Engineer: I want to learn what makes an antibody Fv bind the DUF6965 domain-containing protein from Pedobacter. These are the sequences, with residues numbered straight along each chain.
Target: MSIEELEAYFTGINLPDQIELERGVMVMNVPLFLESHLNYVKINPDLRSAEVFIHRLNQLKDRLEELNA
Starting design, VH and VL: VH: QVQLVQSGAEVKKPGASVKVSCRASGYDVTFSPTSWVRQAPGQGLEWMGWILPYVNNIDYSQKLQGRVTMTTDTSTNTVYMELRTLQSDDTAVYYCARNAFFDGSGSDDSGLDVWGQGTTVTVSS VL: DVVMTQSPLSLPVTLGQPASISCRSSQSLVYRDGNTYLNWFQQGPGQSPRRLIYKVSNRASGVPDRFSGSGSGTDFTLKISRVEAEDVGVYYCMQDVQLPHTFGGGTKVEIK
How does the starting design sit?

Analyst: Both chains meet a patch of helices, strands and a short loop. In VH, CDR-H1 Phe31 packs against target Ser49, Val52 and Phe53. From CDR-H2, Trp50 covers Gly24, Leu52 meets Val25, Val55 meets Phe33, and Tyr54 reaches His37 and Arg56. CDR-H3 places Phe101 on Glu22 and Val25, and Phe102 on His55. In VL, Arg32 forms salt bridges with target Glu20 and Glu66, while Tyr31, Tyr37 and Asp96 gather around Arg23. These structures, and every effect on binding discussed here, come from a prediction model's assessment of the interface, not from laboratory measurement.

Engineer: Is VH Leu52Arg + VL Arg32Leu + VL Val97Gly a favourable change for binding the target?

Analyst: No, it is predicted to be strongly unfavourable, so the starting design remains the running best. Leu52 had packed on target Val25, and VL Arg32 had paired with Glu20 and Glu66; CDR-L3 Val97 had only a slight contact with Arg23. The new complex has no reliable predicted placement, so its contacts can't be read. One plausible reason is that Arg32Leu removes the positive charge facing two acidic residues.

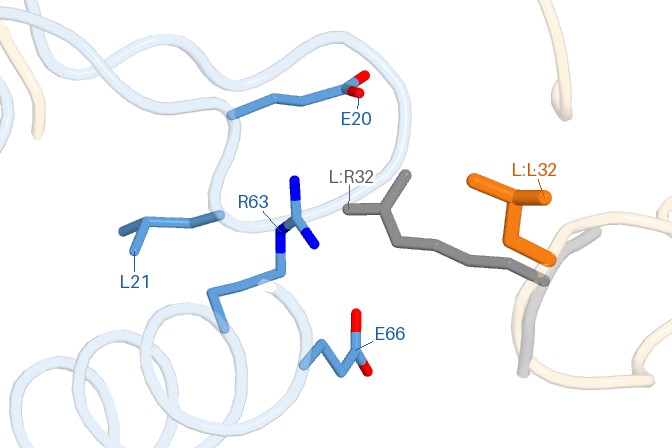
VL Arg32Leu, old side chain gray and new one orange, laid onto the earlier design's pose, with target Glu20, Leu21, Arg63 and Glu66 in blue. The close-ups each come from a single predicted structure, whose polar contacts are dashed; the text follows the consensus of the predictions, so the two can differ.

Engineer: Does VH Ser32Leu + Val55Ile weaken binding?

Analyst: No, it is predicted to strengthen it, and this design becomes the running best. In CDR-H2, Ile55 keeps Val55's packing on target Phe33, perhaps filling the space better because it is slightly larger. CDR-H1 residue 32 has no steady target contact before or after. Nearby, VH Tyr54 trades its hydrogen bond to Arg56 for one to His37. The two substitutions aren't separated, so neither earns the credit alone.

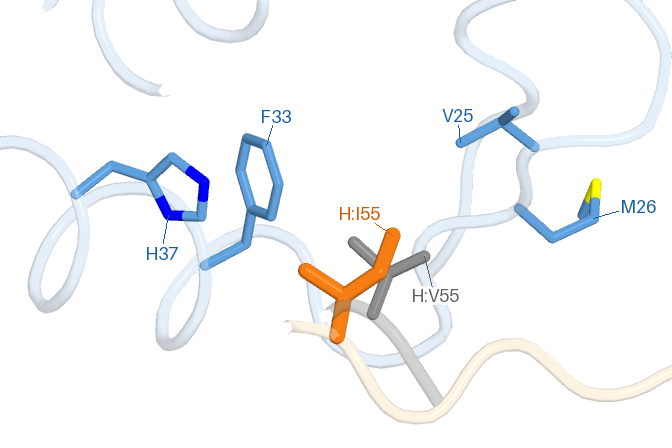
VH Val55Ile, with target Val25, Met26, Phe33 and His37.

Engineer: Is VH Asn57Lys + Phe101Glu + Gly104Thr an upgrade over the running best?

Analyst: No, it's a large predicted downgrade, and the running best stands. CDR-H2 Asn57 had used its side chain to hydrogen-bond the backbone of target Met26; Lys57 makes only slight contacts. In CDR-H3, Phe101 had packed on Glu22 and Val25, but Glu101 holds no steady contact. Gly104's slight contacts also vanish, and VH Leu52 loses Val25. A likely contributor is the negative charge of Glu101 arriving beside acidic Glu22.

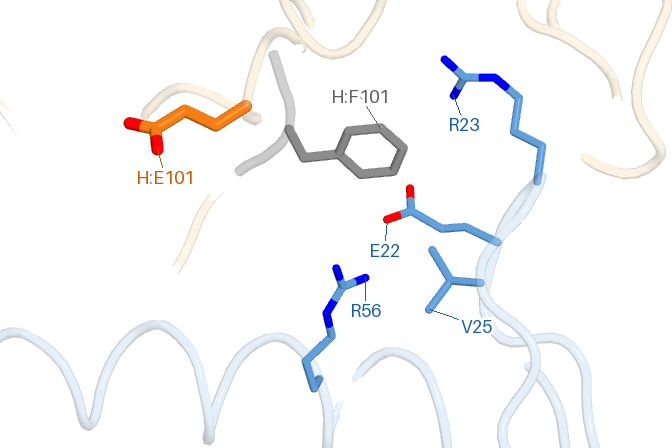
VH Phe101Glu, with target Glu22, Arg23, Val25 and Arg56.

Engineer: What's the likely effect of VH Phe31Gly + Tyr54Thr?

Analyst: Likely a loss in binding, so the running best is unchanged. CDR-H1 Phe31 had packed on target Ser49 and Phe53, whereas Gly31 only grazes Val52 and Arg56. In CDR-H2, Tyr54 gives up His37; Thr54 still packs on Phe53 and hydrogen-bonds Arg56. The lost bulk probably matters, since glycine has no side chain to pack, but the design doesn't isolate either position.

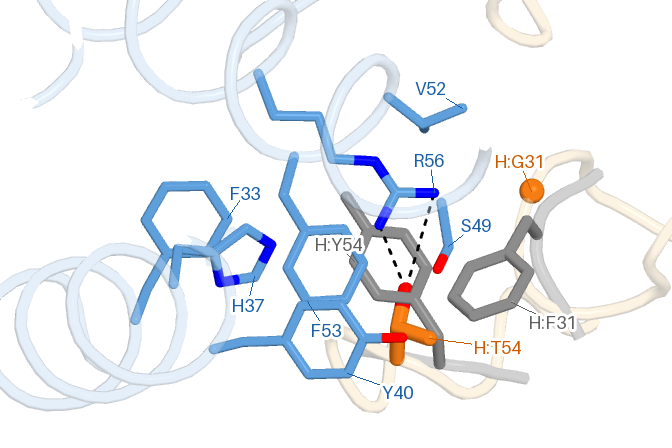
VH Tyr54Thr and Phe31Gly, with target Phe33, His37, Tyr40, Ser49, Val52, Phe53 and Arg56.

Engineer: Does the VH Phe31Leu + Tyr54Gln + Ser105Lys variant gain or lose affinity for the target?

Analyst: It gains affinity, by prediction, and becomes the running best. Leu31 packs on target Ser49 and Val52, a shift from Ser49 and Phe53. Gln54 hydrogen-bonds both His37 and Arg56 while packing on Phe53; its polar, flexible side chain may suit that mixed surface. In CDR-H3, Lys105 sits near Arg48, a like charge that looks unhelpful. The gain belongs to the trio, not to any one member.

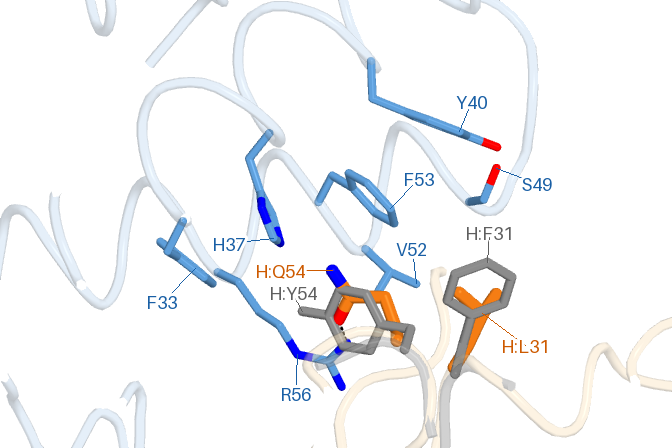
VH Tyr54Gln and Phe31Leu, with target Phe33, His37, Tyr40, Ser49, Val52, Phe53 and Arg56.

Engineer: What would you expect VH Leu31Ala + Trp50Arg + Asp109Met to do to the strength of binding?

Analyst: Probably weaken it severely, so the running best stays. Leu31 had packed on target Ser49 and Val52, Trp50 on Gly24 and Val25, and CDR-H3 Asp109 had hydrogen-bonded Arg23 through its own backbone. No trustworthy arrangement is predicted for the variant. Replacing the broad, aromatic Trp50 with a charged arginine is a plausible cause, though the three changes can't be untangled.

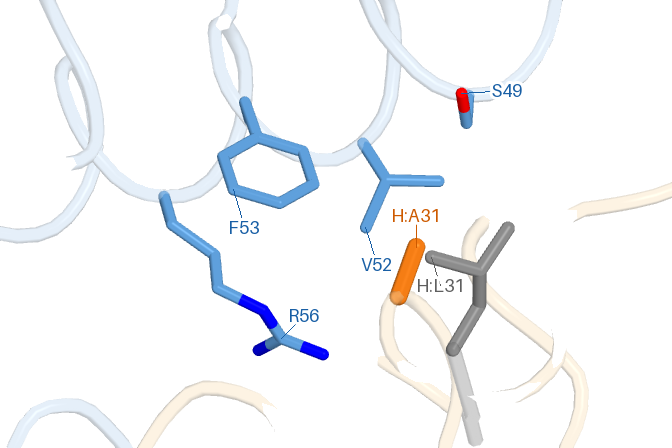
VH Leu31Ala, with target Ser49, Val52, Phe53 and Arg56.

Engineer: Is VH Asp59His + VL Tyr37Glu a favourable change for binding?

Analyst: Neutral: the prediction is about level, and the substitutions are not carried forward. In CDR-L1, Glu37 still packs on target Arg23 and adds a salt bridge, as opposite charges allow. CDR-H2 Asp59 loses only a slight contact with Gly24. Elsewhere, VH Phe101 gains packing on Arg23, but Asp109's backbone bond to Arg23 disappears and Asp108 comes near like-charged Glu22. These gains and losses may offset one another.

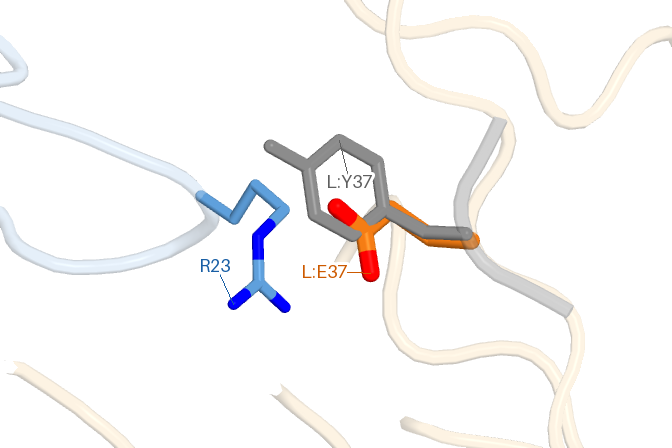
VL Tyr37Glu, with target Arg23.

Engineer: Does VL Tyr31Phe + Arg32Tyr weaken binding?

Analyst: Yes, badly, according to the prediction; the running best is retained. Both residues are in CDR-L1. Phe31 packs on target Glu20 and Arg23 but loses Tyr31's side-chain hydrogen bond to Arg23's backbone. Tyr32 still bonds to Glu20's backbone and gains a bond to Arg63, yet the salt bridges to Glu20 and Glu66 are gone. Tyrosine's lack of a positive charge is a likely part of the loss.

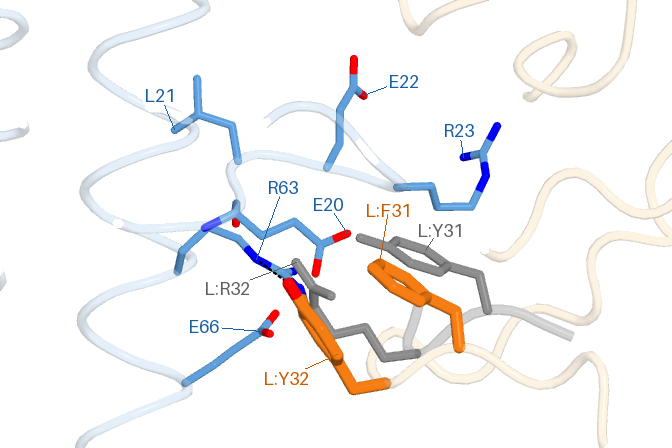
VL Arg32Tyr and Tyr31Phe, with target Glu20, Leu21, Glu22, Arg23, Arg63 and Glu66.

Engineer: Is VH Leu31Thr + VL Tyr31Arg an upgrade over the running best?

Analyst: No, it's a large predicted downgrade and is set aside. VH Leu31 had packed on target Ser49 and Val52; VL Tyr31 had packed on Glu22 and Arg23 and bonded to Arg23's backbone. The model finds no dependable placement for the replacements. An arginine at VL 31 would bring positive charge towards target Arg23, which may contribute.

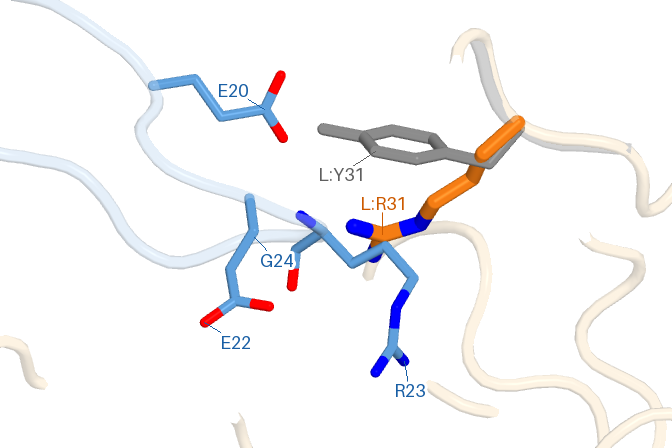
VL Tyr31Arg, laid onto the earlier design's pose, with target Glu20, Glu22, Arg23 and Gly24.

Engineer: What's the likely effect of VH Phe101Tyr + Phe102Leu + VL Arg32Leu?

Analyst: Likely a loss in binding, leaving the running best in place. Tyr101 keeps the packing on target Glu22 and Val25 and even adds a side-chain bond to Arg23's backbone. Leu102, however, has only a slight contact with His55 where Phe102 had packed on Val52 and His55. VL Leu32 makes no steady contact. The missing charge at VL 32 probably outweighs the new bond, though the smaller residue 102 may contribute.

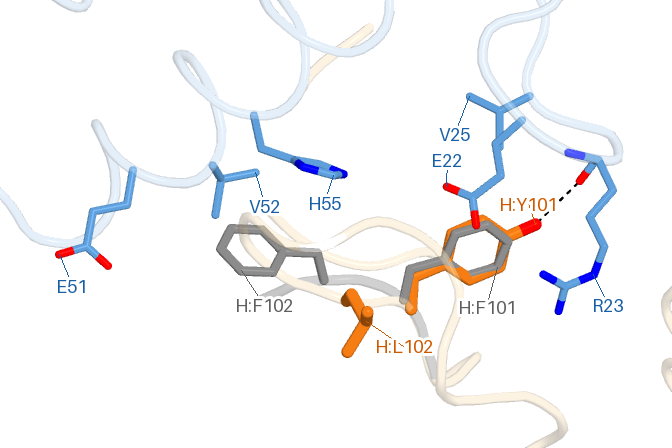
VH Phe101Tyr and Phe102Leu, with target Glu22, Arg23, Val25, Glu51, Val52 and His55.

Engineer: Does the VH Phe102Leu + VL Arg32Thr variant gain or lose affinity?

Analyst: It loses a great deal of affinity, by prediction, and is not kept. Leu102 moves its packing from target Val52 and His55 to Glu22. VL Thr32 hydrogen-bonds Arg63 and Glu66, but it is uncharged and cannot replace Arg32's salt bridges, a probable weakness. VL Tyr37 gains a bond to Arg23 as VH Asp109's backbone bond there is lost.

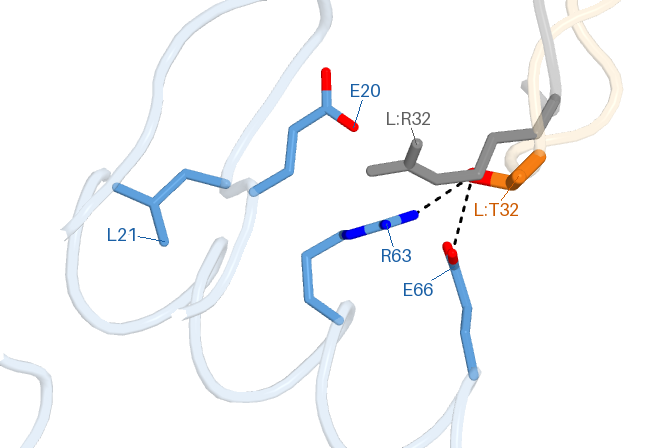
VL Arg32Thr, with target Glu20, Leu21, Arg63 and Glu66.

Engineer: What would you expect VH Phe102Tyr + VL Arg32Ser to do to the strength of binding?

Analyst: Probably weaken it, so the running best holds. Tyr102 keeps its packing on target His55 but not on Val52. VL Ser32 only skims Arg63 and Glu66, with no salt bridge and no bond to Glu20. Serine is short and uncharged, which likely explains part of the loss; the share due to Tyr102 is unknown.

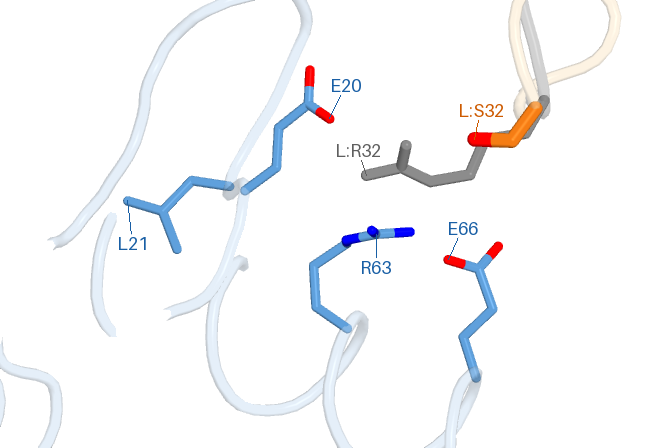
VL Arg32Ser, with target Glu20, Leu21, Arg63 and Glu66.

Engineer: Is VH Asp109Asn + VL Tyr37Glu a favourable change?

Analyst: No, it is predicted to be unfavourable, and neither substitution is carried forward. Glu37 again packs on target Arg23 and forms a salt bridge, while VH Phe101 gains packing there. Asn109 has no steady contact, so the backbone bond to Arg23 is gone. That bond was also missing from the level Asp59His + Tyr37Glu design, so its loss alone doesn't explain this result.

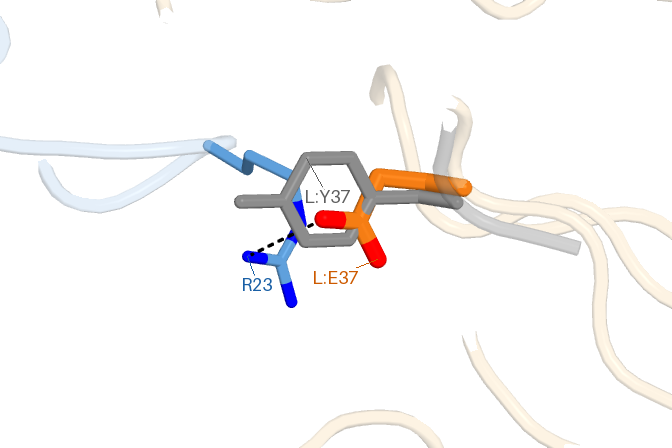
VL Tyr37Glu, with target Arg23.

Engineer: Does VH Lys105Ser + VL Val97Ser weaken binding?

Analyst: No, it is predicted to strengthen it, and this design becomes the running best. Ser105 restores the starting residue and leaves a slight contact with target Arg48; removing the like charge there may help. VL Ser97 touches Arg23 as lightly as Val97 did. VH Phe101 now packs on Arg23 too, although Asp109's backbone bond is lost. The pair shares the credit.

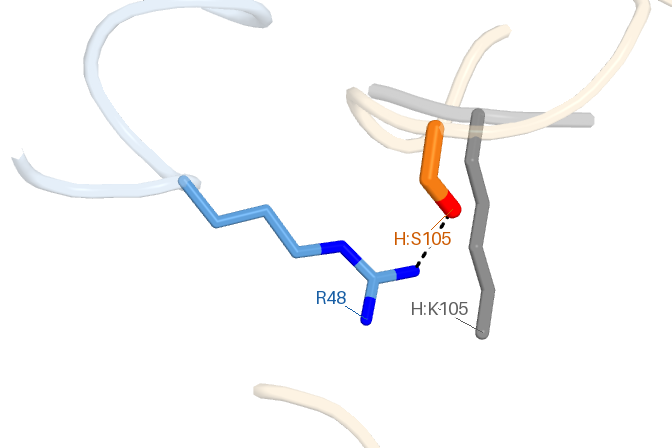
VH Lys105Ser, with target Arg48.

Engineer: Is VL Tyr31Leu + Asp96Ile an upgrade over the running best?

Analyst: No, it's a large predicted downgrade, so the running best remains. Tyr31 had packed on target Glu22 and Arg23 and bonded to Arg23's backbone; CDR-L3 Asp96 had held Arg23 with a salt bridge and a backbone hydrogen bond. The variant has no clear predicted placement. Both replacements are greasy and uncharged, likely a poor match for Arg23.

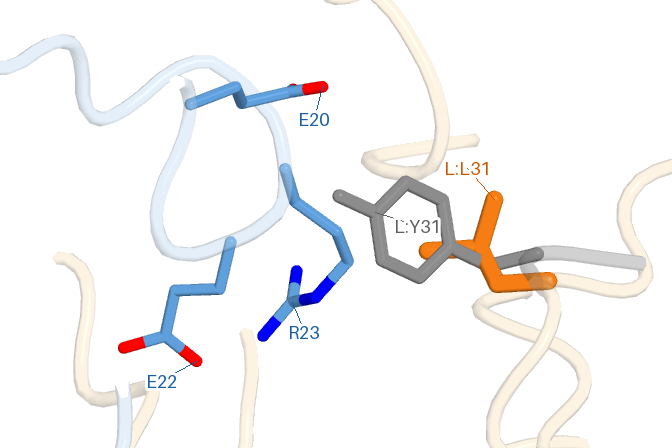
VL Tyr31Leu, laid onto the earlier design's pose, with target Glu20, Glu22 and Arg23.

Engineer: Which design is the overall best, and how does it differ from the start?

Analyst: It is the Lys105Ser + Val97Ser design, predicted to be far better than the start. It carries VH Phe31Leu, Ser32Leu, Tyr54Gln and Val55Ile, plus VL Val97Ser.
Final design, VH and VL: VH: QVQLVQSGAEVKKPGASVKVSCRASGYDVTLLPTSWVRQAPGQGLEWMGWILPQINNIDYSQKLQGRVTMTTDTSTNTVYMELRTLQSDDTAVYYCARNAFFDGSGSDDSGLDVWGQGTTVTVSS VL: DVVMTQSPLSLPVTLGQPASISCRSSQSLVYRDGNTYLNWFQQGPGQSPRRLIYKVSNRASGVPDRFSGSGSGTDFTLKISRVEAEDVGVYYCMQDSQLPHTFGGGTKVEIK

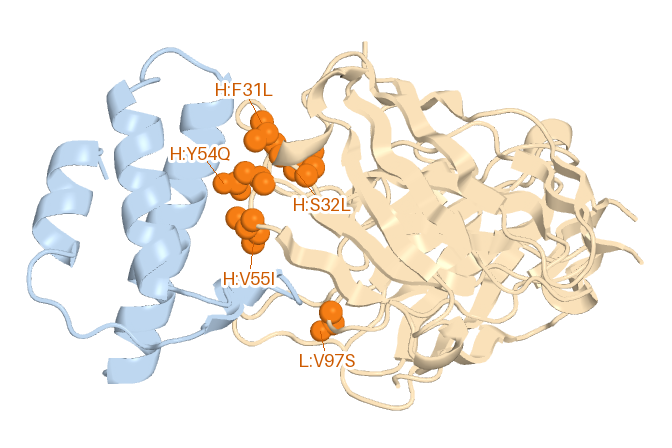
The whole final complex, target pale blue and binder pale orange, with side chains that differ from the start as orange spheres.

Engineer: What does this target want from a binder?

Analyst: The predictions favor a positive charge at VL 32, between target Glu20 and Glu66: every design replacing Arg32 fares worse, though always with other substitutions. They also favor keeping VL Tyr31 and Asp96 around Arg23; Phe, Arg and Leu at 31 all appear in heavily losing designs. VL 37 seems to accept Tyr or Glu.

On VH, position 31 favors a sizeable hydrophobic side chain, Phe or Leu, over Gly, Ala or Thr. Trp50 and Leu52 suit the Gly24 and Val25 surface, and arginine at either is best avoided. Gln54 can bond His37 and Arg56, Ile55 packs on Phe33, and Asn57 holds Met26's backbone. Phe101 should stay nonacidic and aromatic. Phe102 looks worth keeping for Val52 and His55, but its replacements always coincided with loss of VL Arg32. Position 105 stays unsettled: lysine arrived in one improved design and left in another. Because most substitutions came in groups, these are preferences to test singly, not proven rules.